# Side-chain replacements in a nanobody against an agglutinin domain-containing protein

The target was an agglutinin domain-containing protein from *Pseudidiomarina aestuarii*, possibly a single domain of it.

Target sequence: MEFLPKTIAYEGKTYSIHHLHPTNWVLKLSCGKEIKAFIQFRSHCYTDSKPPASREALLLYDLDGNARYFCTKRYRLSRRLKSWFLNWSGEICFLSPTERGHQHWIVVESDEGEQVKVVFKITPNIKDDEGVMIVVKTVHAYEWTKPPIYPDDDHLPFSVLVKGTAERQKPVPRKNRGGV

Starting nanobody, numbered sequentially rather than by an antibody scheme: QVQLQESGGGLVQAGGSLRLSCAASGHTFSISTMGWFRQAPGKEREFVGAITWSIGSASYADSVKDRFTISRDNAKNTVYLEMNNLKPEDTAVYYCAAKLVRGRFVNQPDRYDYWGQGTQVTVSS

All structures and binding effects described here were computed, and none was measured.

## Tyrosine in place of Arg111

The predicted consequence of tyrosine in place of Arg111, in the binder's CDR3, was greatly weakened binding. Arginine had rested against target Glu109 and formed a salt bridge with it, whereas the variant could not be placed reliably. A neutral ring probably could not stand in for that charge pairing. The starting design remained the incumbent, the best so far.

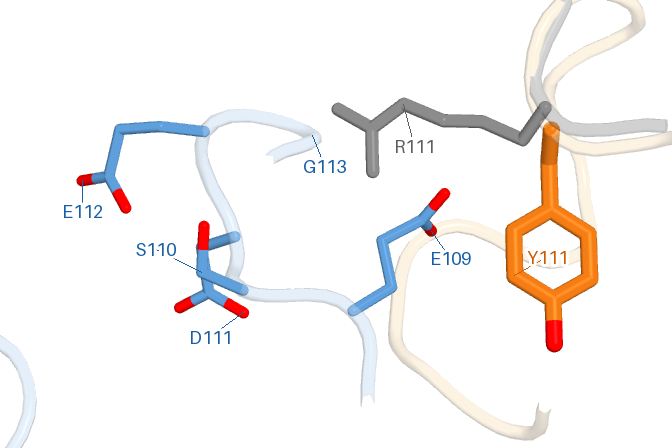
Tyrosine (orange) in place of Arg111 (gray), overlaid on the earlier pose, with target residues Glu109 to Gly113 in blue. Here and below, any dashes link polar atoms that lie close in one sampled model; a bond that most other predictions lack is treated as absent in the text.

## Arginine in place of Ser54

With arginine in place of Ser54 in CDR2, the computed verdict was improved binding. Serine had simply touched target Gly90. Arginine kept that contact, hydrogen-bonded to the glycine's backbone and reached target Ile92, suggesting that a long hydrogen-bond donor suited this site. The replacement was carried forward.

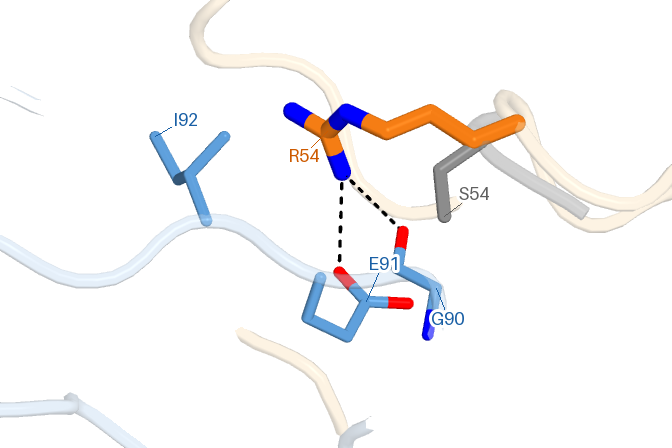
Arginine in place of Ser54, with target Gly90, Glu91 and Ile92.

## Valine in place of Arg104

With valine in place of Arg104 in CDR3, the interface was predicted to become much weaker. The incumbent's arginine formed a salt bridge with target Asp111, which a short, uncharged side chain could not supply. That loss may explain why no convincing complex emerged, and arginine was retained.

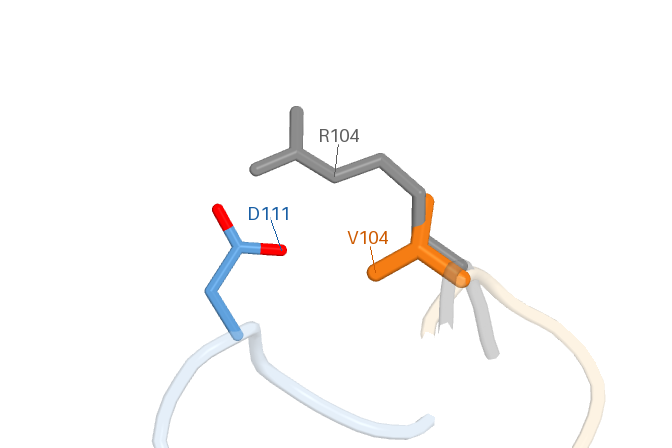
Valine in place of Arg104, overlaid on the earlier pose beside target Asp111.

## Isoleucine in place of Lys99

Putting isoleucine in place of Lys99 in CDR3 made modelled binding far weaker. Lysine had formed a salt bridge with target Glu109, and without it the binder had no dependable position. Binder Arg111 alone apparently did not satisfy this acidic site. The incumbent stood.

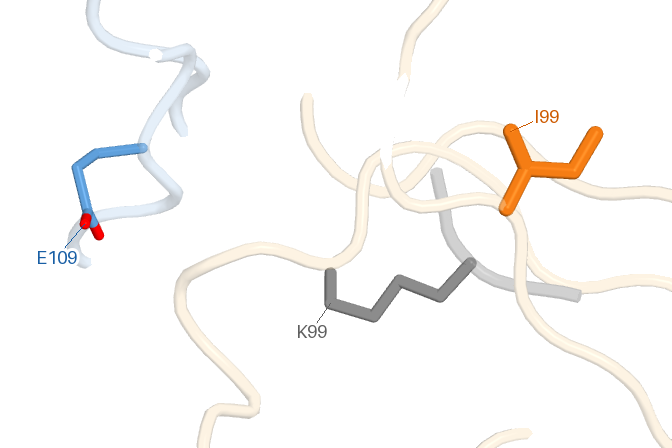
Isoleucine in place of Lys99, with target Glu109.

## Leucine in place of Ser30

Leucine in place of Ser30, in the binder's CDR1, resulted in sharply weakened predicted binding and was discarded. Both residues lay against target Tyr150, but contacts vanished elsewhere: binder Ser32 lost its hydrogen bond to target Glu91, binder Ile55 its contact with target Gly90, and binder Arg111 its hydrogen bond to the backbone of target Asp111. The extra bulk may have shifted the whole binder.

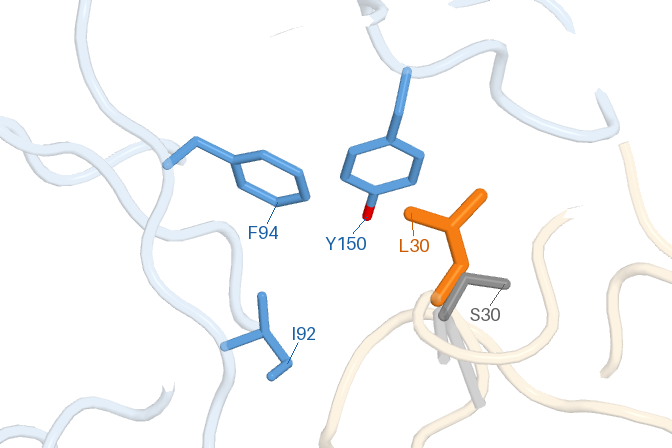
Leucine in place of binder Ser30, with target Ile92, Phe94 and Tyr150.

## Threonine in place of Val101

For threonine in place of Val101 in CDR3, the computed verdict was much worse binding. Valine had nestled against the target's strand residues Val107, Val108, Glu109 and Gln115, but the variant found no credible placement. Because threonine has nearly the same shape, the likely cost was a hydroxyl where a nonpolar group fitted. Valine stayed.

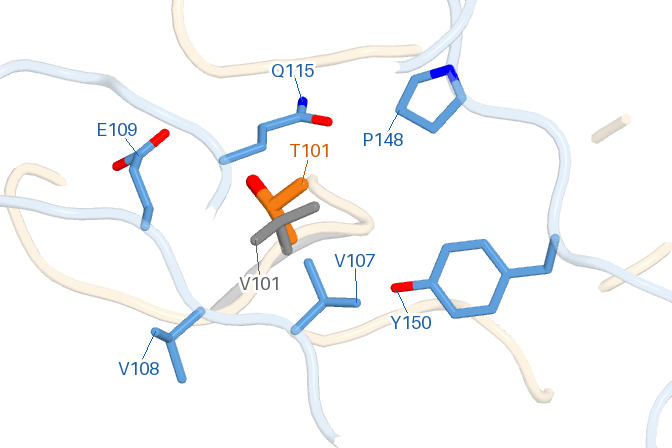
Threonine in place of Val101, overlaid on the earlier pose near target Val107, Val108, Glu109 and Gln115.

## Arginine in place of Val101

With arginine in place of Val101, the modelled interface became far weaker than the incumbent's. Valine's fit against the target strands gave way to an uncertain arrangement, and the replacement was dropped. Together with the preceding step, this suggested a need for a compact, nonpolar side chain.

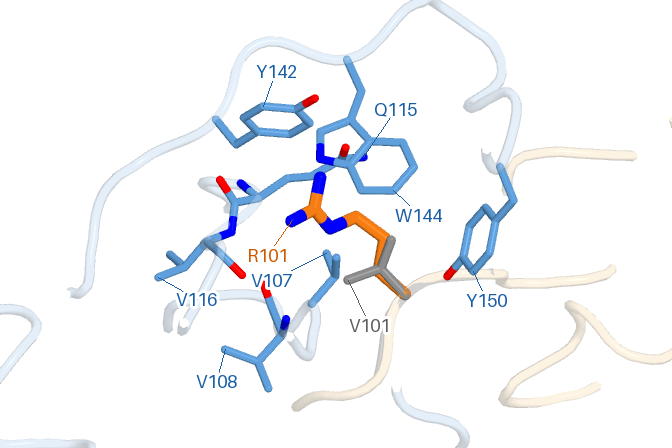
Arginine in place of Val101, overlaid on the earlier pose near target Val107, Gln115, Tyr142 and Trp144.

## Tryptophan in place of Arg54

Introducing tryptophan in place of Arg54 was predicted to make binding much weaker. Arginine had contacted target Gly90 and Ile92 and bonded to the Gly90 backbone, while tryptophan yielded no trustworthy complex. Size alone therefore seemed not to explain arginine's advantage over serine, and flexibility or charge probably mattered. Arginine was kept.

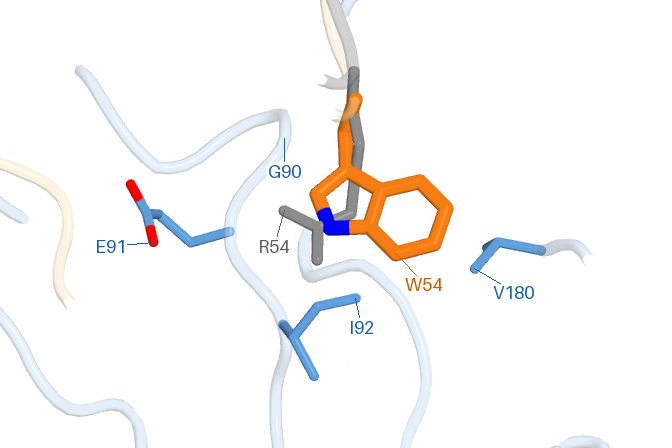
Tryptophan in place of Arg54, with target Gly90, Glu91, Ile92 and Val180.

## Proline in place of Arg102

The computed consequence of proline in place of Arg102 in CDR3 was strengthened binding. Arginine had hydrogen-bonded to the backbone of target Asn87, touched target Trp88 and Glu91, and formed a salt bridge with the latter. Proline kept only the packing against Glu91 and the existing main-chain hydrogen bond with target Glu109.

These contacts did not explain the gain, although proline's ring may have stiffened the loop in a suitable shape. The variant, which also carried Arg54, became the incumbent.

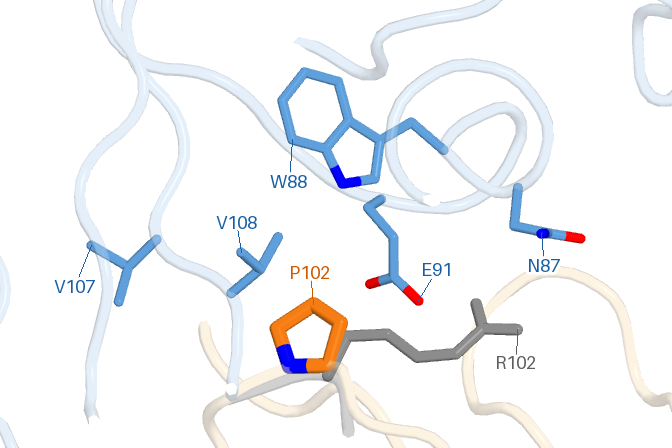
Proline in place of Arg102, with target Asn87, Trp88 and Glu91.

## Tyrosine in place of Gly103

The predicted verdict on tyrosine in place of Gly103 in CDR3 was greatly worsened binding. Glycine had only grazed target Glu109, yet the variant could not be positioned with confidence. The loop may have needed glycine's small size or its unusual backbone freedom, and the incumbent was unchanged.

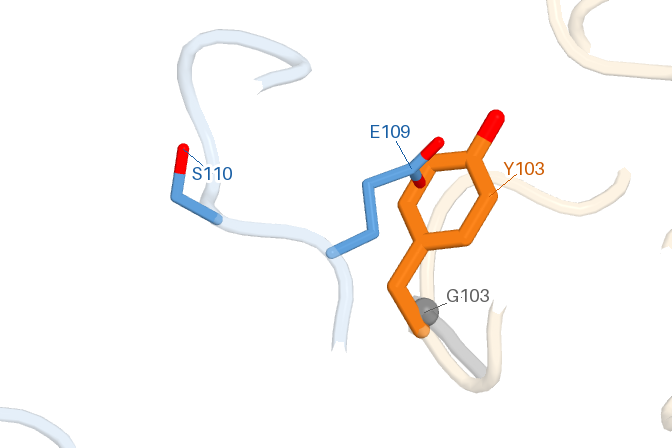
Tyrosine in place of Gly103, overlaid on the earlier pose near target Glu109 and Ser110.

## Lysine in place of Arg104

With lysine in place of Arg104, the predicted interface became neither clearly stronger nor weaker, so arginine remained. Lysine preserved the salt bridge with target Asp111 and likewise sat near the positive target Arg80, although binder Arg111 lost its hydrogen bond to the Asp111 backbone. Set beside the valine step, this implied that positive charge mattered more than the group carrying it.

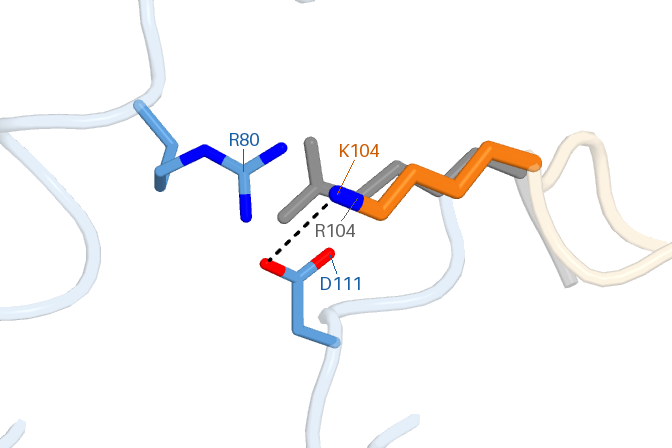
Lysine in place of Arg104, with target Arg80 and Asp111.

## Serine in place of Phe29

Putting serine in place of Phe29 in CDR1 made computed binding far weaker. The incumbent's ring lay against target Ile92, Phe94 and His155, whereas the variant had no well-defined bound position. A small polar residue presumably could not cover this largely hydrophobic patch, and phenylalanine was retained.

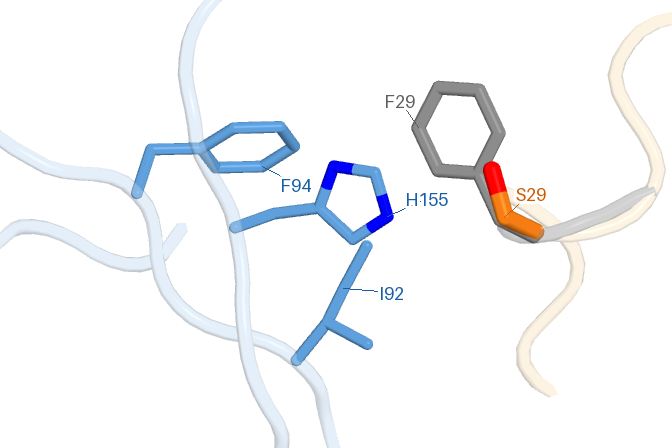
Serine in place of Phe29, overlaid on the earlier pose near target Ile92, Phe94 and His155.

## Serine in place of Asp113

Serine in place of Asp113 in CDR3 led to weakened predicted binding and was not adopted. Either residue touched target Pro147, but other contacts shifted. Binder Arg104 and Phe105 gained backbone hydrogen bonds to target Glu109, and Phe105 took over from binder Arg111 in packing against it. Arg104 also left the vicinity of target Arg80, while binder Ile55 parted from target Ser30. These mixed changes offered no clear explanation.

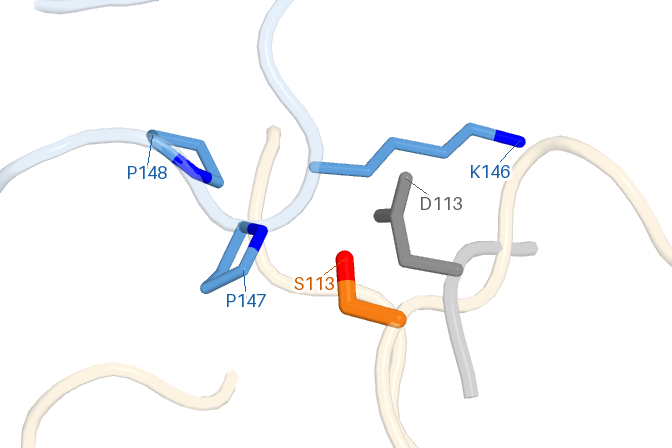
Serine in place of Asp113, with target Lys146, Pro147 and Pro148.

## Leucine in place of Phe29

For leucine in place of Phe29, the modelled verdict was far worse binding. Although hydrophobic, leucine gave no reliable counterpart to the ring's contacts with target Ile92, Phe94 and His155. Since serine had also fared badly, the patch appeared to favor a broad aromatic face. The incumbent held.

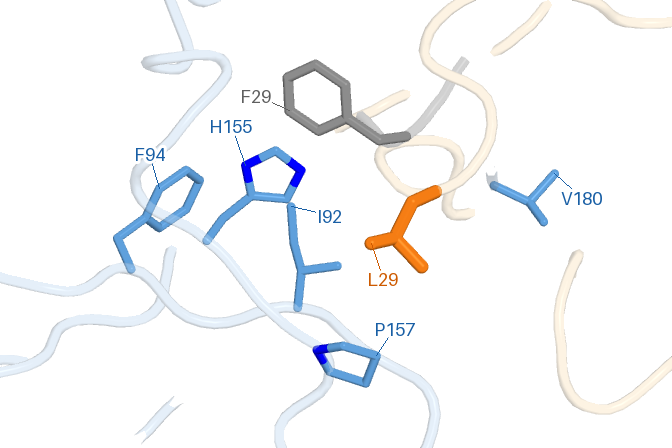
Leucine in place of Phe29, with target Ile92, Phe94 and His155.

## Asparagine in place of Ser32

With asparagine in place of Ser32 in CDR1, the computed interface became weaker. The hydrogen bond to target Glu91 survived, and binder Arg111 gained contact with target Gly113. However, binder Arg54 lost its bond to the target Gly90 backbone and the salt bridge it made with Glu91 in the incumbent, and binder Ile55 left target Ser30. The larger amide may have displaced CDR2, and serine stayed.

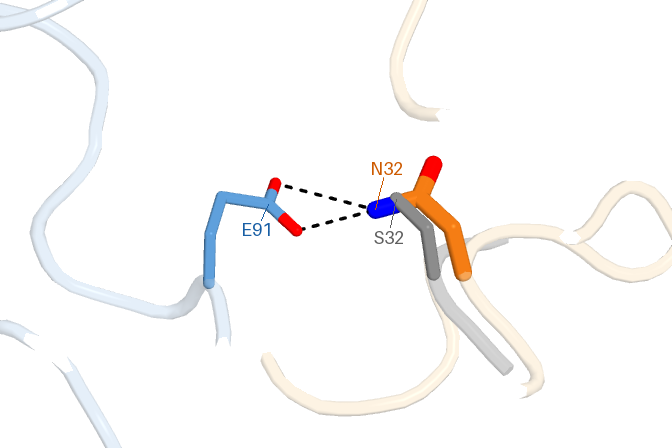
Asparagine in place of Ser32, with target Glu91.

## Histidine in place of Leu100

Introducing histidine in place of Leu100 in CDR3 was predicted to make binding weaker. Histidine still met target Pro148 but lacked the backbone hydrogen bond to target Tyr150. Binder Ser32 and Arg54 also lost their hydrogen bonds to target Glu91 and Gly90, respectively, and binder Ile55 its contact with target Ser30. The polar ring perhaps seated the loop differently. Leucine was kept.

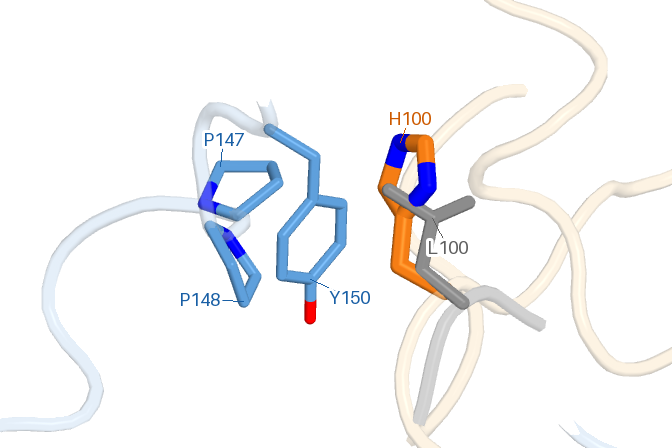
Histidine in place of Leu100, with target Pro147, Pro148 and Tyr150.

## Aspartate in place of Asn107

The predicted consequence of aspartate in place of Asn107 in the binder's CDR3 was strengthened binding, and the variant became the incumbent. Neither residue touched the target consistently, so contacts did not account for the gain. An effect of the negative charge on the shape of this basic loop was possible but speculative.

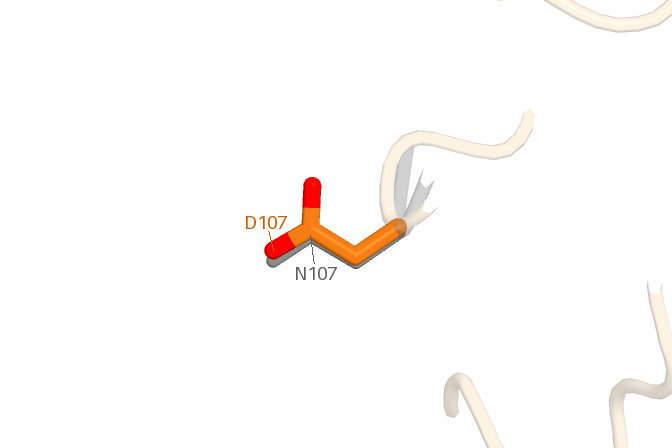
Aspartate in place of binder Asn107, with no target residue near enough to be drawn.

## The resulting design

The best design combined arginine in place of Ser54, proline in place of Arg102 and aspartate in place of Asn107. It was predicted to bind far better than the starting nanobody, with moderate confidence in the modelled interface.

Final sequence: QVQLQESGGGLVQAGGSLRLSCAASGHTFSISTMGWFRQAPGKEREFVGAITWRIGSASYADSVKDRFTISRDNAKNTVYLEMNNLKPEDTAVYYCAAKLVPGRFVDQPDRYDYWGQGTQVTVSS

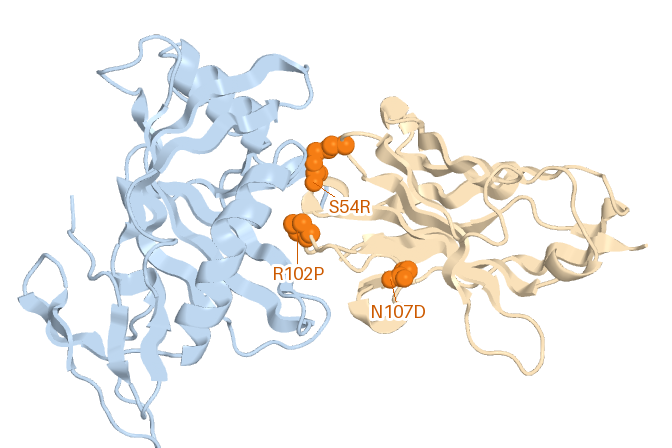
The final complex, with the target in pale blue, the binder in pale orange and the side chains that differ from the start as orange spheres.

## What the predictions favored

Against the target's acidic Glu109 and Asp111, the predictions favored positive side chains at binder positions 99, 104 and 111, with lysine serving about as well as arginine at 104. They also favored well-fitted nonpolar binder residues: aromatic Phe29 against target Phe94 and His155, compact Val101 against target Val107 and Val108, and Leu100 against target Pro148 and Tyr150.

Around target Gly90 and Glu91, the preferred binder residues were a long, positive Arg54, a small hydrogen-bonding Ser32 and a rigid Pro102. Aspartate was preferred to asparagine at binder position 107, away from direct contact.

The replacements to avoid, on these predictions, were those that neutralized the binder's charges facing Glu109 and Asp111, removed the ring at 29, added polarity at 100 or 101, or added bulk at Ser30, Ser32 or Gly103. Tryptophan at 54 and serine at 113 were likewise disfavored.